# Fitting a nanobody to a HicB-like antitoxin

A tryptophan, with its broad indole ring, stands out among the small serines on the strands of this binding site. Beside those strands lie a short loop and a helix rich in acidic residues. The target is a bacterial protein containing a HicB-like antitoxin domain, and the binder is a nanobody.

Target sequence: MKTFILKVVLAEEEDGRWSASIPALSGCSSWGYSKQEALDNIKDAAEIYIEDMIDSGEGIPAPSDKLEVMEEPAVAVSL

Starting nanobody: QVQLVESGGGLVQAGGSLRLSCAASGFTFRIHNMYWYRQAPGKEREWVAAIKIRGGRTEYADSVKGRFTISRDNAKNTVYLQMNSLKPEDTAVYYCYVYVGGDYWGQGTQVTVSA

Predicted complex (target, then binder):
Amino acid sequence: MKTFILKVVLAEEEDGRWSASIPALSGCSSWGYSKQEALDNIKDAAEIYIEDMIDSGEGIPAPSDKLEVMEEPAVAVSL
Amino acid sequence: QVQLVESGGGLVQAGGSLRLSCAASGFTFRIHNMYWYRQAPGKEREWVAAIKIRGGRTEYADSVKGRFTISRDNAKNTVYLQMNSLKPEDTAVYYCYVYVGGDYWGQGTQVTVSA
Repeated sequence: MKTFILKVVLAEEEDGRWSASIPALSGCSSWGYSKQEALDNIKDAAEIYIEDMIDSGEGIPAPSDKLEVMEEPAVAVSL
Repeated sequence: QVQLVESGGGLVQAGGSLRLSCAASGFTFRIHNMYWYRQAPGKEREWVAAIKIRGGRTEYADSVKGRFTISRDNAKNTVYLQMNSLKPEDTAVYYCYVYVGGDYWGQGTQVTVSA
């Protein structure tokens, strides 16, 4: 099992919805009606994105097995 | 370039059925939740249904729950809306929508339900 900690850019939009994106994963974005929904949605997208990268043999973000304090929004993806 | 192309709209009598399709291209389809919206004349665009990327999880507006079914085919990059038991108030232009770093809408397909 490998765990990936991925920085999330999270923003409240003018219409009150929340957008989420992962800069390390080009084109990986989502949204939700709440902050938590946007985070849940982007985590699901990242899991599939990383699965595809692993299956294709592309470079992947380094996994983490140490405790870190995140000062920014992030998701943990365990595969 | 992100593109969404809806099809399958038409004129149908109340109680009838239609199946809408939305062909998607220009983005990684399987990692994005997909949505249907609709806009009746003189009304604001309203959400109809959503389908998540995992497990076929679906969500519906109360006004269509039990009558409409959203589905997706990741191999064909296509999302569907099966509309059953149609009512005149379902008359609208139906739009496929995706968020890929920004909002993307199809051109829409007209659904007209006659009494």

All structures and binding changes here come from computation, not from laboratory measurement. Numbering is sequential along each chain, with no antibody scheme applied. Each round mutates the template, the best binder so far.

## The loop and its neighboring strands

Round 1. So here's the deal with the p.Tyr97Asp, p.Val100Tyr variant: it is predicted to bind about the same. In CDR3, Asp97 loses the tyrosine's hydrogen bond to target Arg17 and its packing on target Trp31. Tyr100 rests on target Gly27, which valine only grazed. The changes may cancel, or both may matter little. The template stays.

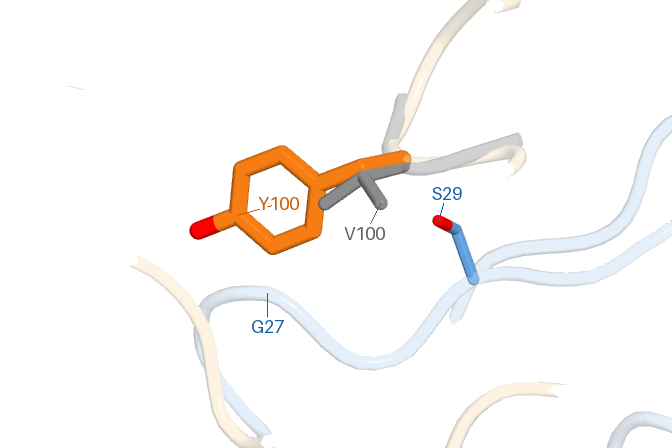
Close-up of p.Val100Tyr, with the old side chain gray, the new one orange, and target Gly27 and Ser29 blue. Each close-up shows one of several predicted models, with close polar atoms joined by dashes; the text follows the consensus of the predictions, so the two can differ.

Round 2. Together, p.His32Ser and p.Gly101Tyr make predicted binding stronger. CDR1's Ser32 gives up histidine's hydrogen bonds to the backbone of target Gly27 and Ser29. Tyr101 keeps glycine's backbone hydrogen bond to Ser29, adds a bond to the Gly27 backbone, and packs against target Ser21, Gly27 and Ser29. Such small residues plausibly leave room for a ring to lie close. Both mutations enter the template.

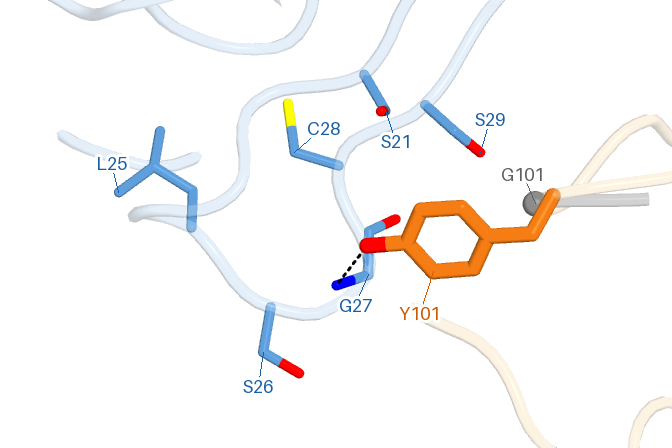
p.Gly101Tyr beside target Ser21 and the stretch from Leu25 to Ser29.

Round 3. In the p.Arg54Tyr, p.Tyr101Ser variant, the modelled bond with the target is far weaker than in the template. No reliable pose emerges, so only the old contacts can guide us. Tyrosine cannot reproduce the salt bridges from CDR2's Arg54 to target Glu47 and Glu51, and serine lacks the ring that covers the loop. Either loss could matter.

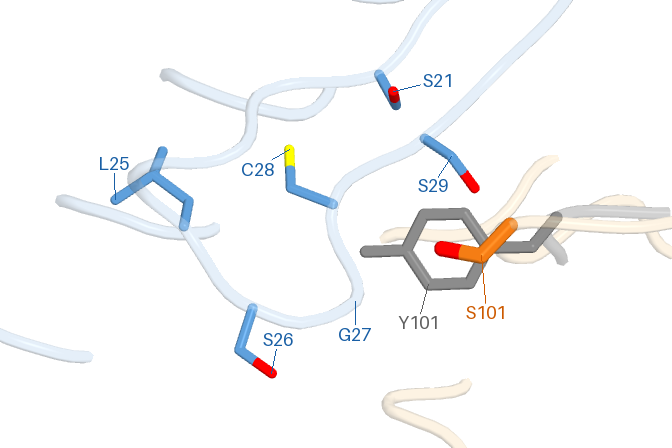
p.Tyr101Ser with target Ser21, Gly27 and Ser29.

Round 4. Combining p.Ile53Val and p.Tyr101Asp may render the binder less potent, the prediction suggests. In CDR2, Val53 still meets target Asp44 and Ile48 but no longer reaches Ala45. Asp101 merely brushes target Ser29, probably a poor substitute for a ring on this uncharged patch. New contacts from binder Arg54 to Asp44 and from the binder's Val100 backbone to Ser29 do not compensate. The template stays.

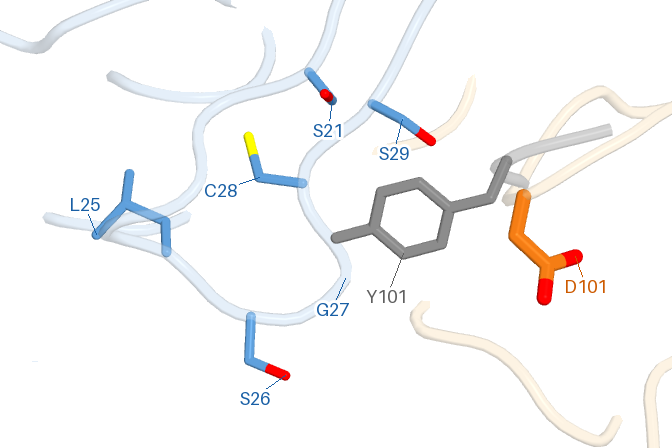
p.Tyr101Asp near target Ser21, Gly27 and Ser29.

## The tryptophan and the acidic helix

Round 5. Placed in the template, p.Tyr35Gln and p.Lys52Asn shift predicted binding very unfavorably. The variant has no dependable pose. In the template, CDR1's Tyr35 packs and hydrogen-bonds with target Trp31, whereas CDR2's Lys52 only skims target Glu37 and Asn41. Losing the aromatic pairing seems the likelier cause, though the mutations are not tested separately.

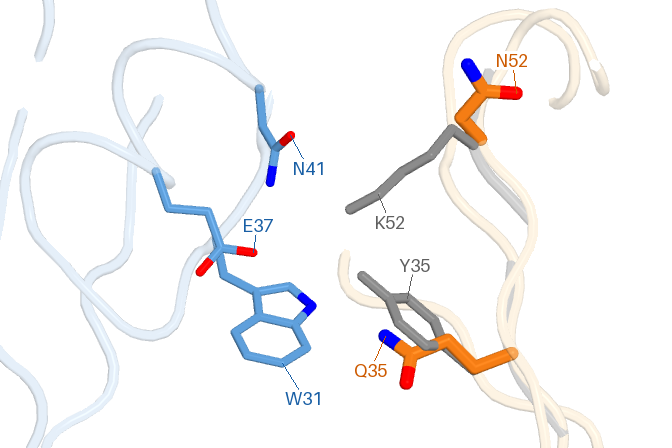
p.Tyr35Gln and p.Lys52Asn laid onto the template's pose, with target Trp31, Glu37 and Asn41.

Round 6. The variant with p.Arg30Ser, p.Tyr35Lys and p.Arg54Tyr is predicted to bind far worse. Its placement is uncertain. CDR1's Arg30 normally lies against target Ile48 and forms a salt bridge with Asp52. Both arginines facing the acidic helix go at once, along with the ring against target Trp31, so blame cannot be apportioned.

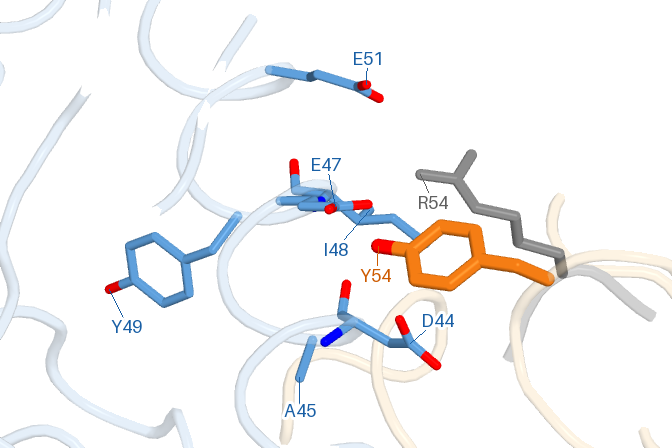
p.Arg54Tyr laid onto the template's pose, near target Asp44, Glu47, Ile48 and Glu51.

Round 7. The trio p.Arg30Asn, p.Tyr97His and p.Asp103Pro makes computed binding much weaker. No convincing complex forms. Neutral Asn30 cannot make a salt bridge with target Asp52, nor can CDR3's Pro103 with target Arg17, and Tyr97's hydrogen bond to Arg17 is also at stake. Removing charge pairs on both the helix and the strands may be too much.

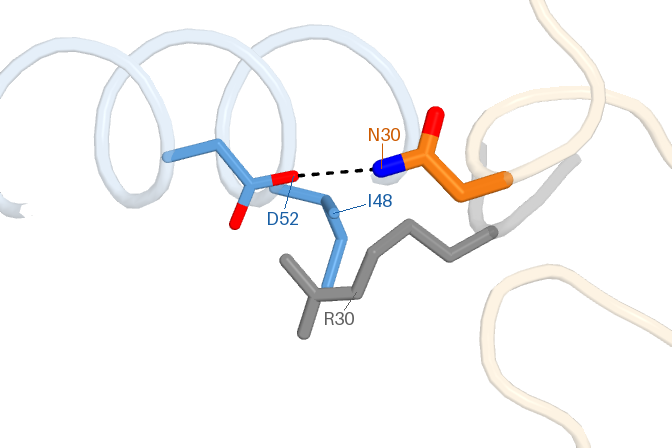
p.Arg30Asn with target Ile48 and Asp52.

Round 8. With p.Arg30Lys, p.Arg54His and p.Tyr97Met, the predicted bond is stronger than in the template. Lys30, still long and positive, preserves the contacts with target Ile48 and Asp52. His54 stays against Ile48 but drops the salt bridges to Glu47 and Glu51, while Met97 loses the bond to target Arg17 and finds no steady partner. These contacts do not explain the gain, but they suggest the lost bonds are dispensable. All three mutations are carried forward.

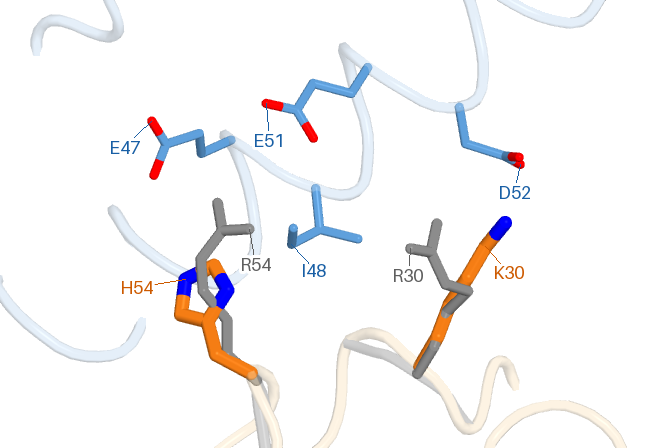
p.Arg30Lys and p.Arg54His beside target Glu47, Ile48, Glu51 and Asp52.

## Between the strands and the helix

Round 9. By prediction, p.Arg57Asn with p.Tyr99Ile may render the binder far less potent. The model cannot place it with confidence. In the template, CDR2's Arg57 forms a salt bridge with target Asp44, and CDR3's Tyr99 spreads over target Arg17, Ser19, Ser30 and Trp31. Asparagine lacks the charge, and branched isoleucine probably covers the strands less well than a flat ring.

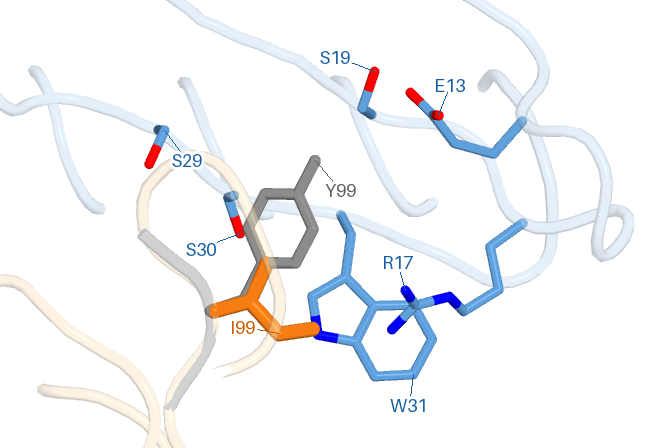
p.Tyr99Ile laid onto the template's pose, with target Arg17, Ser19, Ser30 and Trp31.

Round 10. Introducing p.Ile31Phe, p.Arg57Asn and p.Tyr99Glu shifts modelled binding sharply for the worse. Again the pose is unresolved. The binder's Ile31, in CDR1, normally nestles among target Cys28, Ala45, Ile48 and Tyr49, where phenylalanine may be too bulky. The variant also sacrifices Arg57's charge and Tyr99's ring, so crowding is only one candidate.

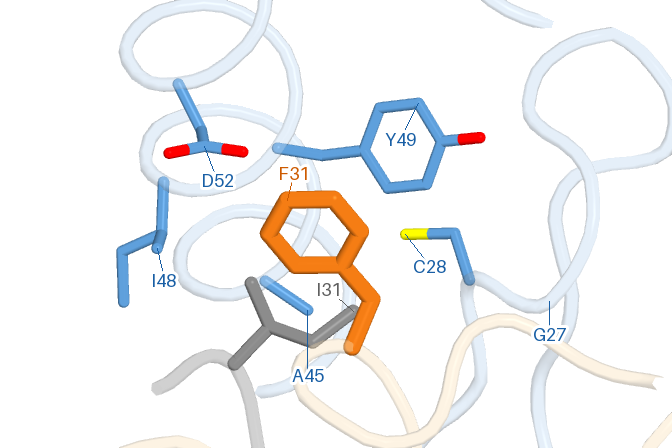
p.Ile31Phe among target Cys28, Ala45, Ile48 and Tyr49.

Round 11. Here's the deal with p.Ile31Pro, p.Tyr99Asp and p.Val100Leu: the variant is expected to bind far worse. It yields no trustworthy pose. Binder Val100 has only a glancing contact with target Ser29 to lose. Suspicion falls more on proline in the hydrophobic niche and on a short acid replacing the ring over the strands.

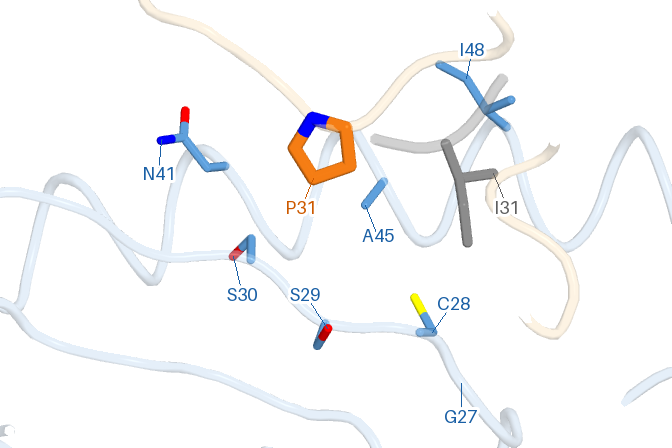
p.Ile31Pro near target Cys28, Ala45 and Ile48.

Round 12. The pair p.Ile31Pro and p.Ile53Pro makes predicted binding weaker. Pro31 retains target Ala45, Ile48 and Tyr49 but loses Cys28, while Pro53 keeps Ile48 and loses Asp44 and Ala45. Binder Thr28 gains packing on Tyr49 and binder Tyr99 a hydrogen bond to target Glu13, without making up the difference. Because a pose survives with Pro31, the collapse in round 11 probably involves its CDR3 mutations. The template stays.

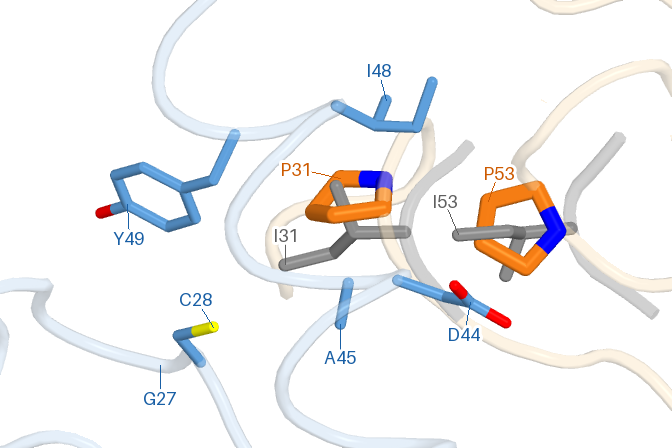
p.Ile31Pro and p.Ile53Pro with target Cys28, Asp44, Ala45, Ile48 and Tyr49.

## CDR3 across the strands

Round 13. In the p.Tyr99Gln, p.Tyr101Ser variant, the computed bond is much weaker than in the template. No credible pose remains. The rings covering the target's Trp31 region and Gly27 loop are both gone. Glutamine and serine can hydrogen-bond, but presumably cannot replace that broad surface.

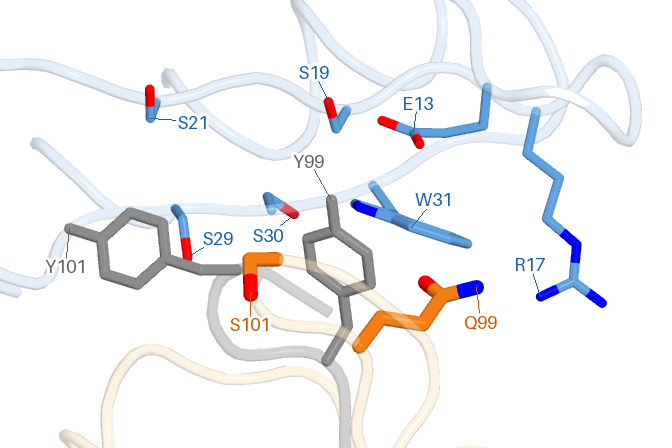
p.Tyr99Gln and p.Tyr101Ser over target Arg17, Ser19, Ser21, Ser29 and Trp31.

Round 14. Pairing p.Tyr99Ile with p.Asp103Asn may leave the binder far less potent, according to the model. Its pose is again undetermined. Asn103 keeps aspartate's shape but lacks the charge that pairs with target Arg17. Ile99 also appears in round 9 with a different partner and a similar result, which casts suspicion on it without clearing Asn103.

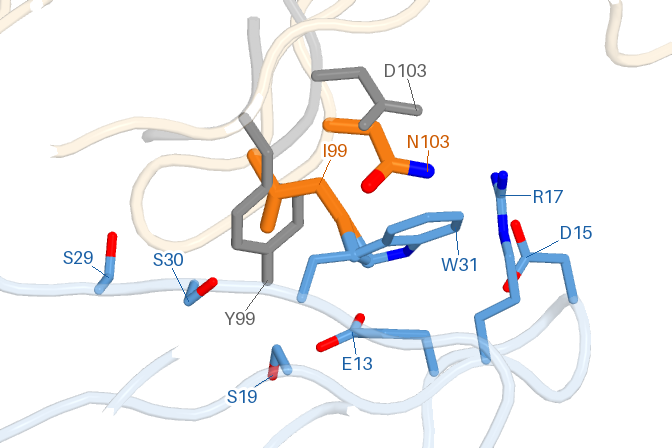
p.Tyr99Ile and p.Asp103Asn near target Asp15, Arg17, Ser19 and Trp31.

Round 15. Added to the template, p.Lys30Arg and p.Tyr101Asp shift predicted binding strongly downward. No binding arrangement is well supported. Arg30 pairs with target Asp52 in earlier templates, so its return seems an unlikely culprit. As in round 4, the more plausible cause is losing Tyr101's packing and its bond to the target's Gly27 backbone.

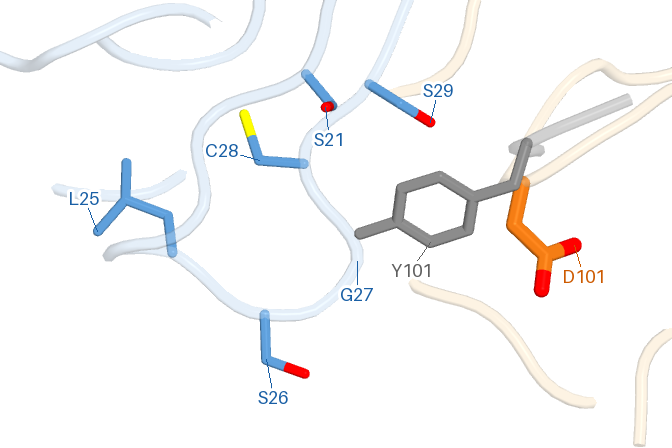
p.Tyr101Asp beside target Ser21 and the Gly27 loop.

Round 16. The variant with p.Ile53Val and p.Tyr99Trp is predicted to bind far better. Trp99 keeps tyrosine's packing on target Arg17, Ser19, Ser30 and Trp31, extends to Glu13 and Ser29, and hydrogen-bonds to the Ser30 backbone. Binder Met97 now packs against Trp31 too. Val53 again loses target Ala45, so the larger ring is the likelier source of the gain, although it is never tested alone. Both mutations are kept.

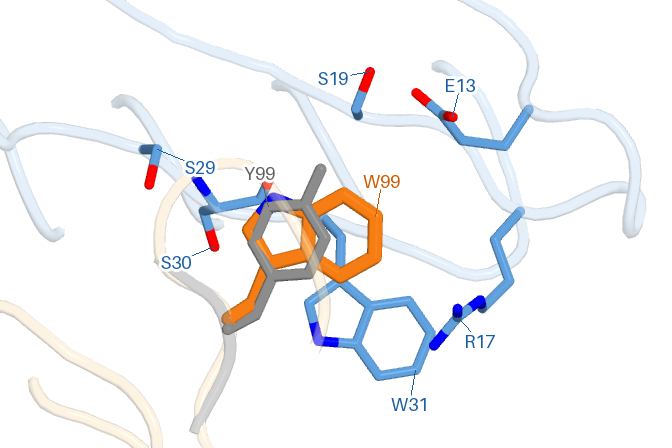
p.Tyr99Trp with target Glu13, Arg17, Ser19, Ser29, Ser30 and Trp31.

## The whole interface

The round 16 design is the best overall, carrying p.Arg30Lys, p.His32Ser, p.Ile53Val, p.Arg54His, p.Tyr97Met, p.Tyr99Trp and p.Gly101Tyr. It is predicted to bind far better than the starting nanobody, with moderate confidence in the modelled interface.

Final nanobody: QVQLVESGGGLVQAGGSLRLSCAASGFTFKISNMYWYRQAPGKEREWVAAIKVHGGRTEYADSVKGRFTISRDNAKNTVYLQMNSLKPEDTAVYYCMVWVYGDYWGQGTQVTVSA

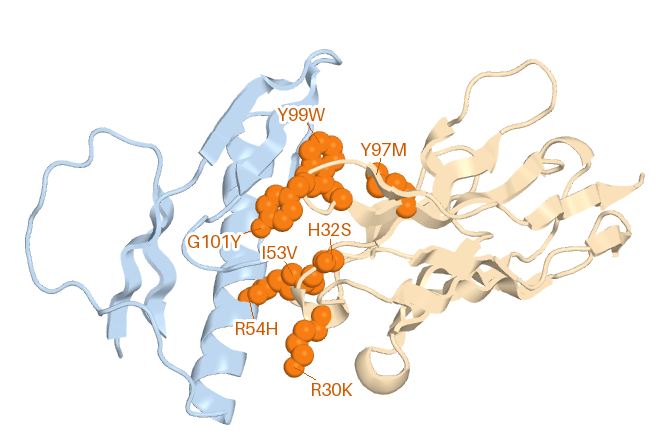
The final complex, with the target pale blue, the binder pale orange, and side chains that differ from the start as orange spheres.

Mutations always come in groups here, so preferences at single positions are inferences. Above all, the predictions favor aromatic rings on the target's strands and loop: tryptophan at binder position 99 across the strands, tyrosine at 101 over Gly27 and Ser29, and tyrosine at 35 against Trp31.

Toward the helix, they favor isoleucine at binder position 31 and a branched hydrophobic residue at 53, both against target Ile48. They also favor a long positive side chain at 30 for target Asp52 and, back on the strands, aspartate at 103 for target Arg17. Binder positions 32, 54 and 97 can give up their original polar contacts.

The changes to avoid, on these predictions, are non-aromatic replacements at 35, 99 or 101, prolines at 31 and 53 together, and loss of the charges at 30 and 103.